# Side-chain replacements in a minibinder against SecB

The target was preprotein translocase subunit SecB from Staphylococcaceae.

Target sequence: MKDNYHIQLNNFELQAMNFMKKKKYNNEISKLEPNYKVLIKKGDGSIKEGILVVTLENDFFDMKVIVKGQFENINGENIENETLSKLIVPLLLPLTRPIIHNQLIQSGINDLLLPTIDIQRYINSND

Starting binder sequence: MSPYAVLANYLSPGSTFREAYERIERDAESGRLSPEERAAALAALELLDEHEPHDFPNRRRRR

Modelled complex:
């Protein structure tokens, strides 16, 4: 796989945190099942905007989180959107985890964590 | 003050931006969204439309 290892995250912003508690959590969920949606701003350049949308939906609550990152290829070359698409989750999710965790704790949901992502498997899934 | 706050409620894992637009308009017509909420959601949807979606393998395929 050709990789742009020179790509770094310059800026991270929380755009939305929507949470709705549906009923009192009773520990019936053994793990969270997030959905991730990846969006990359159209166009060419060595600086690109990427958006990560995280959705958690279950019987006890709904949560939607939108975060935005600015990415730069520090060698000054164009960022290939396909390459960046594989990096959005590995680069943005670690910063998003504490935001999600804090919301859950404040909502009385203390024992659920986002599952870890096997980044090697994720990167290799398109080989 | 984010333009995405209202829109986030219309972003479903399996839906397109066109479907989100249609739901926003339907809720606005029924009074479930104020005119200000509608304007914010549509402005945010225009911002998202400046992006291209890329698939992420969220879970195993069903058979």
């Amino acid at each position: 796989m050709k990789d742009n290892y020179h790509i770094q995250l310059n800026n991270f912003e929380l755009q939305a945190m929507n949470f709705m508690k549906k009923k009192k959590y009773n520990n019936e969920i053994s793990k969270l099942e997030p959905n991730y949606k990846v969006l990359i701003k159209k166009g060419d350049g060595s600086i690109k905007e990427g958006i990560l949308v995280v959705t958690l939906e279950n019987d006890f609550f709904d949560m939607k989180v939108i975060v935005k990152g600015q990415f730069e290829n520090i060698n000054g070359e164009n960022i290939e959107n396909e390459t960046l698409s594989k990096l959005i989750v590995p680069l943005l999710l670690p910063l998003t985890r504490p935001i999600i965790h804090n919301q859950l704790i404040q909502s009385g949901i203390n024992d659920l964590l986002l599952p870890t992502i096997d980044i090697q498997r994720y990167i290799n899934s398109n080989d | 003050m984010s333009p995405y706050a209202v829109l986030a409620n219309y972003l479903s894992p399996g839906s397109t931006f066109r479907e989100a637009y249609e739901r926003i308009e339907r809720d606005a017509e029924s009074g479930r969204l104020s005119p200000e909420e509608r304007a914010a959601a549509l402005a945010a949807l225009e911002l998202l439309d400046e992006h291209e979606p890329h698939d992420f393998p969220n879970r195993r395929r069903r058979r």

All structures and binding outcomes here were predicted by computer, not measured.

## L11V/F56Y

The L11V/F56Y design was predicted to be a far worse binder than the start. Originally, the binder's Leu11 backbone hydrogen-bonded to target Lys64, and its strand residue Phe56 nestled among target Tyr36, Val89, Ile117 and Tyr122. A hydroxyl may suit that greasy patch poorly, but the variant could not be placed reliably, leaving the cause open.

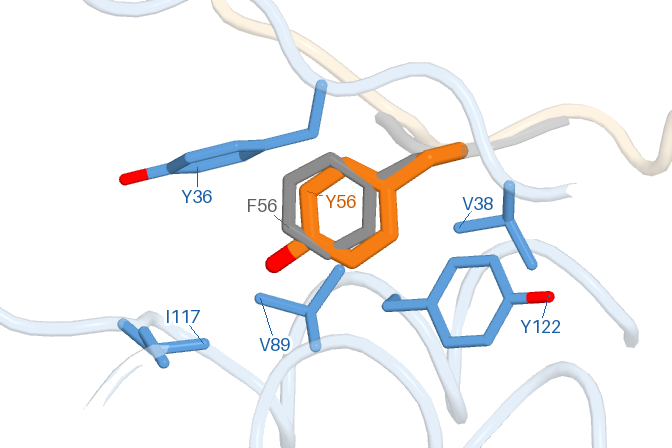
F56Y near target Tyr36, Val89 and Tyr122, with the old side chain gray, the new one orange and target residues blue. The close-ups each come from a single predicted structure, whose polar contacts are dashed; the text counts only contacts that most of the models share.

## A41L/E52S

A41L/E52S was expected to bind much more weakly than the start. Binder Ala41 had no stable contact, whereas Glu52 paired backbones with target Ile40, leaned on Lys42 and hydrogen-bonded to Asn81. Serine may be too short for those side-chain contacts, though no dependable complex emerged.

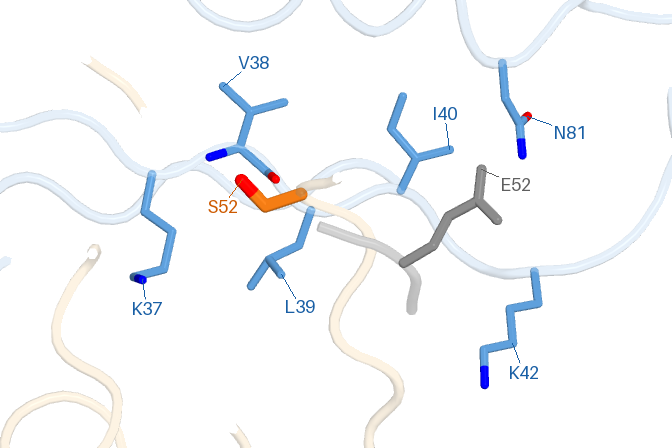
E52S overlaid on the earlier pose, near target Ile40, Lys42 and Asn81.

## L47F/H51Y

Predicted binding by L47F/H51Y surpassed that of the start, and both replacements were kept. In the binder's third helix, Phe47 reached target Ile51, which Leu47 had not steadily touched. Binder Tyr51 retained histidine's contacts with target Leu39, Ile40, Lys41 and Ile51, and its hydrogen bond to Glu49. The larger rings may cover this partly hydrophobic surface better, although contacts also shifted around the first helix.

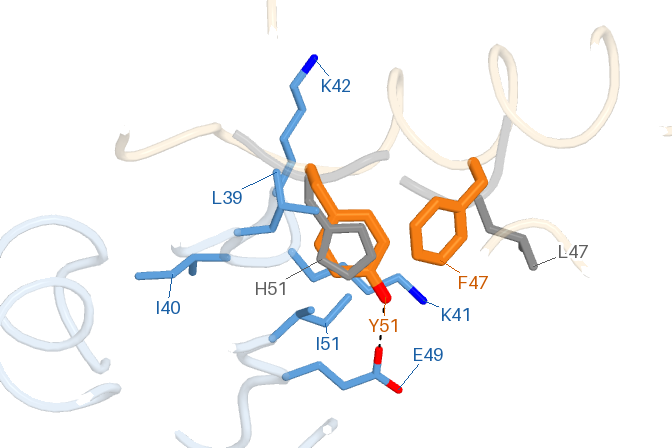
H51Y and L47F beside target Leu39, Glu49 and Ile51.

## P13S/H54K

For P13S/H54K, computed affinity was higher than for the best design so far, and both were carried forward. In a binder loop, Pro13 had rested against target Asn35, Thr55 and Glu57. Serine hydrogen-bonded to Glu57 through both backbone and side chain, offering donors that proline lacks. Binder Lys54 kept histidine's backbone pairing with target Val38 but lost contact with Ile40 and Ser85. The new bonds could explain the gain, though neither replacement was tried alone.

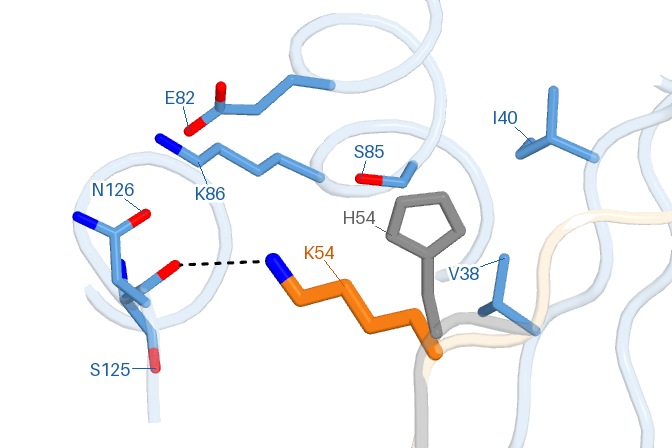
H54K near target Val38, Ile40 and Ser85.

## Y4F/L7F

With Y4F/L7F, binding was expected to fall sharply below the best design so far. In the binder's first helix, Phe4 preserved tyrosine's contacts with target Gln15, Ile51 and Ile66, while position 7 switched from target Ile66 to Leu39. Either the missing hydroxyl or the added bulk may have unsettled the helix.

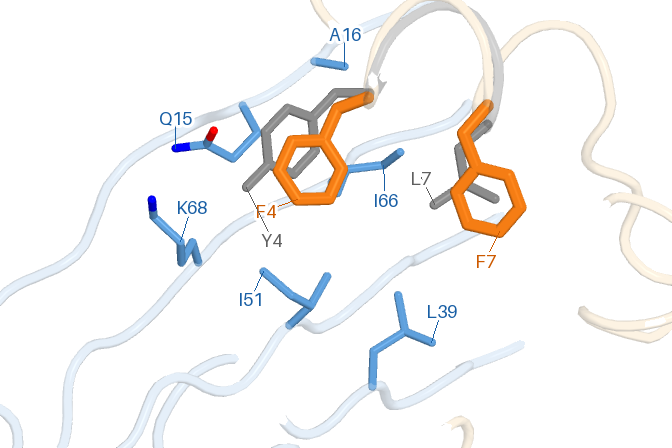
Y4F and L7F near target Gln15, Leu39 and Ile66.

## Y4R/G14K

Y4R/G14K was modelled as a worse binder than the best design so far. Binder Arg4 hydrogen-bonded to target Gln15, but gave up Ile51 and Ile66 and brought its positive charge near Lys68. Lost hydrophobic cover and repulsion probably both mattered. Binder position 14 only grazed target Glu57, before and after.

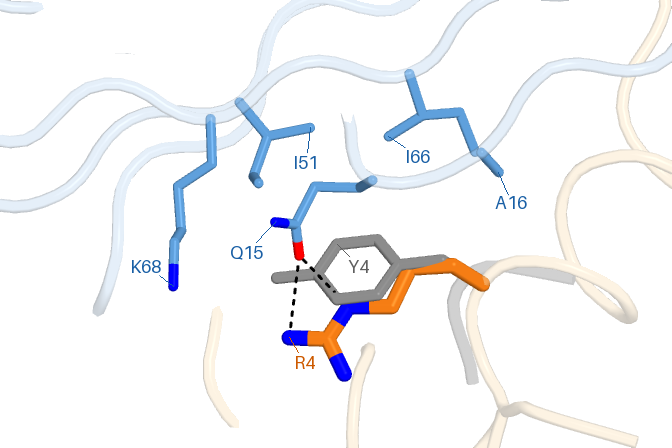
Y4R among target Gln15, Ile51, Ile66 and Lys68.

## A8L/N9E

A8L/N9E was predicted to bind on par with the best design so far and was not kept. Binder Leu8 retained alanine's backbone hydrogen bond to target Lys64 and added packing against Ala16, Met17, Asn18, Lys64 and Ile66. Binder Glu9, however, lost asparagine's hydrogen bond to target Asn18. The two replacements may have offset each other.

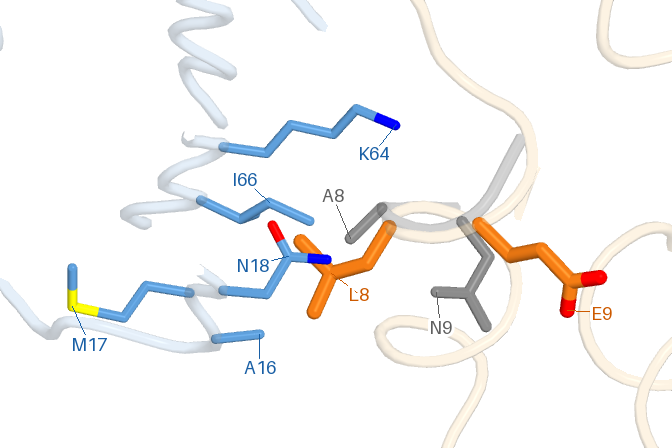
A8L and N9E beside target Asn18, Lys64 and Ile66.

## Y51D/K54L

Computed binding by Y51D/K54L trailed far behind the best design so far, with no reliable bound arrangement. Binder Tyr51 had covered target Leu39 and Ile51 and bonded to Glu49, while Lys54 had paired with target Val38. Aspartate would plausibly lose that cover and repel Glu49, though leucine may have contributed too.

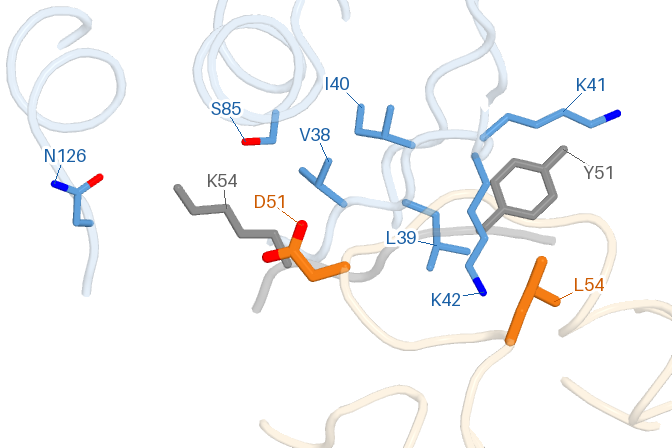
Y51D and K54L overlaid on the earlier pose, along target Val38 to Lys42.

## L7F/K54N

L7F/K54N had much lower predicted affinity than the best design so far. Binder Phe7 again traded target Ile66 for Leu39. Binder Asn54 held the backbone pairing with target Val38, but its side chain left that residue to hydrogen-bond with Ser85. Both designs containing Phe7 fared badly, which casts suspicion on the ring without isolating it.

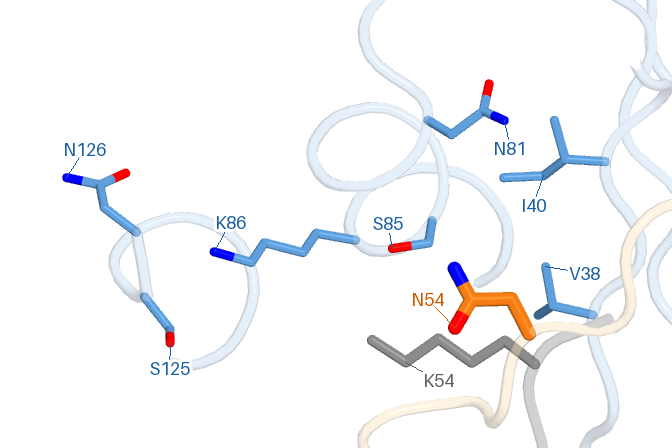
K54N near target Val38 and Ser85.

## K54E/R59K

K54E/R59K was expected to reduce binding relative to the best design so far. Binder Glu54 kept lysine's contacts with target Val38 and added Ser85. In the binder's tail, Lys59 avoided the like-charge encounter between Arg59 and target Arg121. These contacts did not explain the decline.

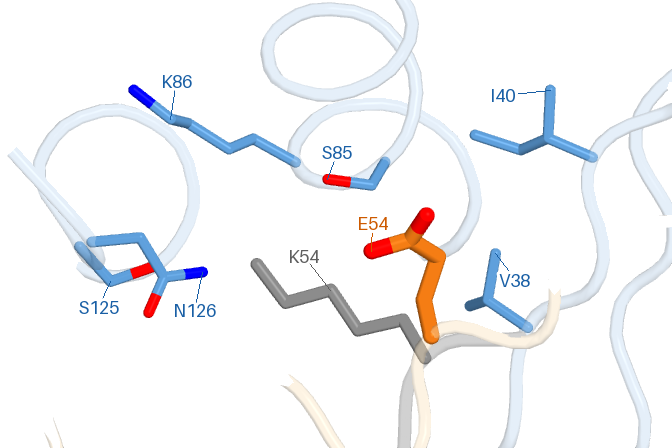
K54E near target Val38, Ser85 and Lys86.

## R59K/R61K

R59K/R61K was predicted to be about as good a binder as the best design so far and was set aside. Binder Arg59 had sat near target Arg121, while Arg61 and both new lysines made no lasting contact. This tolerance suggested that Glu54 had caused the previous decline.

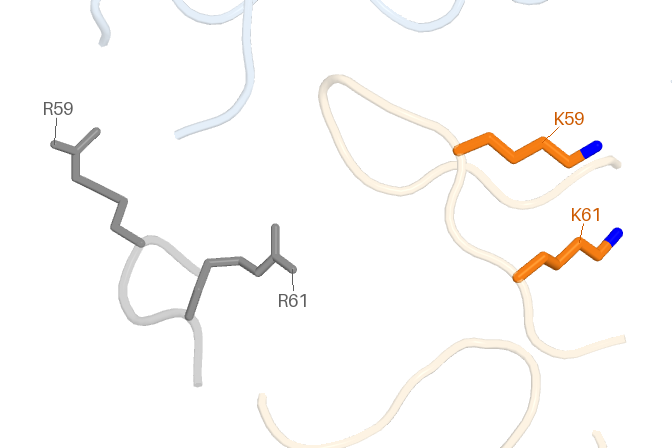
R59K and R61K, with the old binder overlaid on the new pose and no target residue close enough to draw.

## F17E/P57N

F17E/P57N was expected to bind far more weakly than the best design so far. From the binder's second helix, Phe17 had covered target Lys37, Val38 and Leu39. Glutamate touched only Lys37, probably because a carboxylate suits the two hydrophobic residues poorly. Binder Asn57 also lost proline's contact with target Asp127.

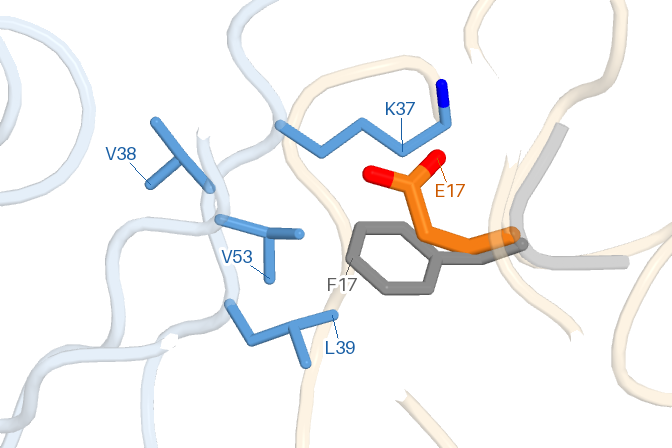
F17E beside target Lys37, Val38 and Leu39.

## A8H/N58Q

Modelled binding by A8H/N58Q fell far short of the best design so far. Binder His8 kept the backbone bond to target Lys64 and pressed against Asn18 and Lys64, while binder Asn9 lost its bond to Asn18. In the tail, previously unengaged position 58 just brushed target Pro34 to Tyr36. A rigid, polar ring may fit position 8 less well than leucine.

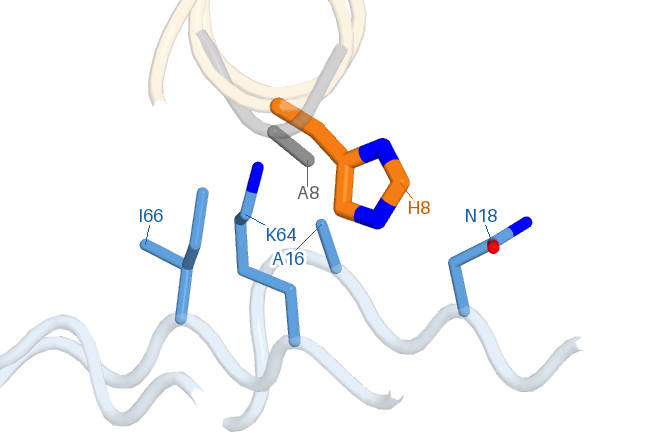
A8H near target Asn18 and Lys64.

## K54L/F56I

Predicted affinity for K54L/F56I was lower than for the best design so far. Binder Leu54 maintained the backbone pairing but shifted its packing from target Val38 to Ile40 and Ser85. Binder Ile56 lost phenylalanine's contacts with target Val38, Val89 and Tyr122, suggesting that this patch needs reach as well as hydrophobicity.

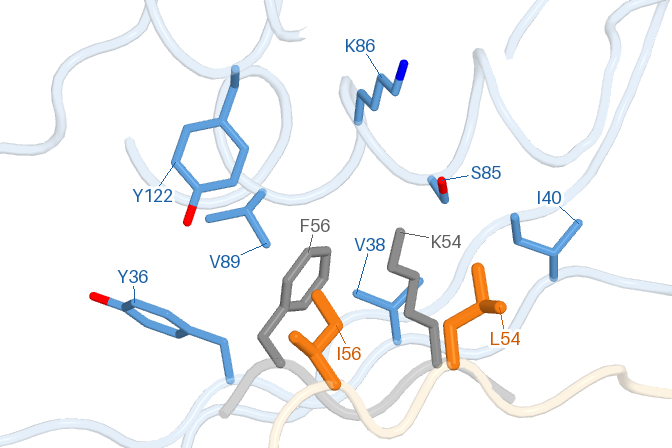
K54L and F56I near target Val38, Ser85, Val89 and Tyr122.

## F17K/E50Q

With F17K/E50Q, binding was expected to drop steeply from the best design so far. Binder Lys17 lost phenylalanine's hold on target Lys37 to Leu39, and the binder shifted position. Its Gln50 kept glutamate's backbone bond to target Lys42 and added contact with Lys41. Both charges at position 17 had now accompanied large losses, hinting that it needs a hydrophobic side chain.

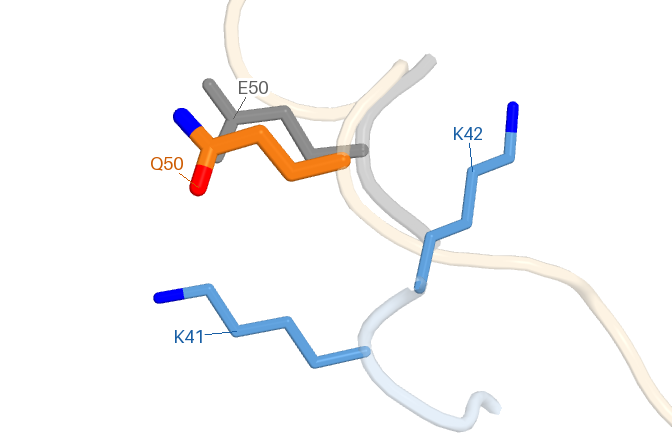
E50Q beside target Lys41 and Lys42.

## A8L/P53Q

A8L/P53Q was predicted to be a better binder than the best design so far, and both replacements were kept. Binder Leu8 again spread over target Ala16 to Asn18, Lys64 and Ile66. In the binder's strand, Gln53 settled against target Leu39, which proline had only skimmed, and Asp55 gained a salt bridge to target Lys37. Together, these gains apparently outweighed the contacts lost by binder Leu7 and Asn9.

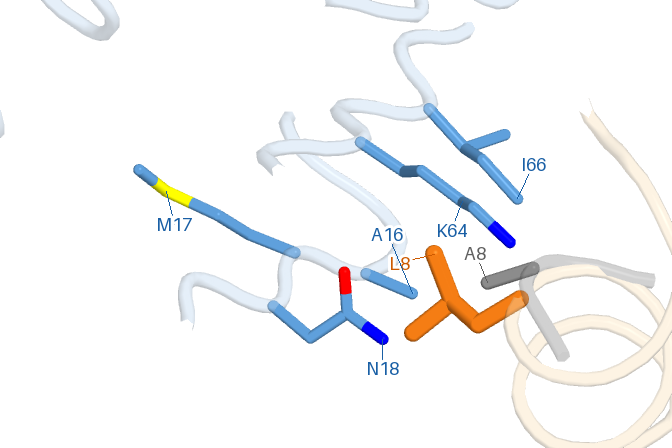
A8L among target Ala16, Met17, Asn18, Lys64 and Ile66.

## N9Q/N58T

N9Q/N58T was expected to bind about as well as the best design so far and was not adopted. Binder position 9 still only grazed target Lys64, while Thr58 exchanged asparagine's packing against target Pro34 for glancing contact with Pro34 and Asn35. Both positions seemed peripheral here.

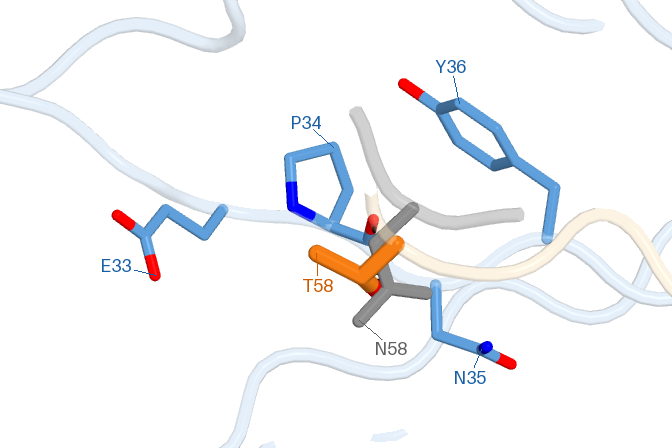
N58T near target Pro34 and Asn35.

## The best design

The best design overall combined A8L/P13S/L47F/H51Y/P53Q/H54K and was predicted to bind far better than the start.

Final sequence: MSPYAVLLNYLSSGSTFREAYERIERDAESGRLSPEERAAALAALEFLDEYEQKDFPNRRRRR

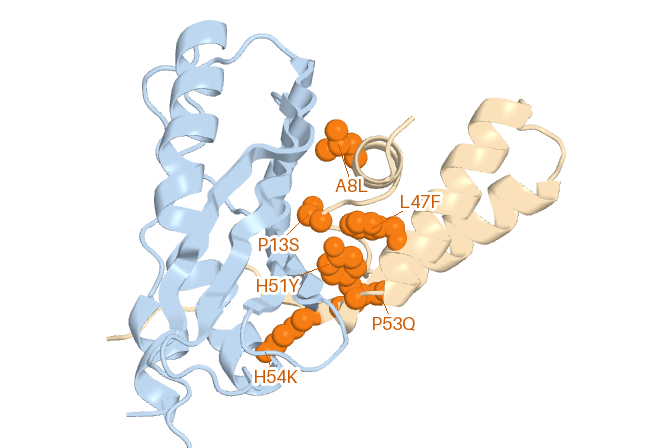
The final complex, with the target pale blue, the binder pale orange and side chains that differ from the start as orange spheres.

## What this target wants from a binder

The predictions favored a binder whose residues 50, 52, 54 and 56 paired backbones with target Lys42, Ile40, Val38 and Tyr36. Aromatic binder side chains surrounded this pairing: Tyr4, Phe47 and Tyr51 around target Ile51, Phe17 over target Lys37 to Leu39, and Phe56 against target Val89 and Tyr122.

They also favored hydrophobic binder Leu8 beside target Ile66, along with Gln53 and Lys54 in the strand. Polar links joined binder Ser13, Glu52 and Asp55 to target Glu57, Asn81 and Lys37, respectively.

Replacements came in pairs, so individual lessons remain inferences. Conservative changes in the tail were often tolerated, but the predictions argued against charge at binder positions 4, 17 and 51, phenylalanine at 7, histidine at 8, serine at 52, glutamate at 54, and tyrosine or isoleucine at 56.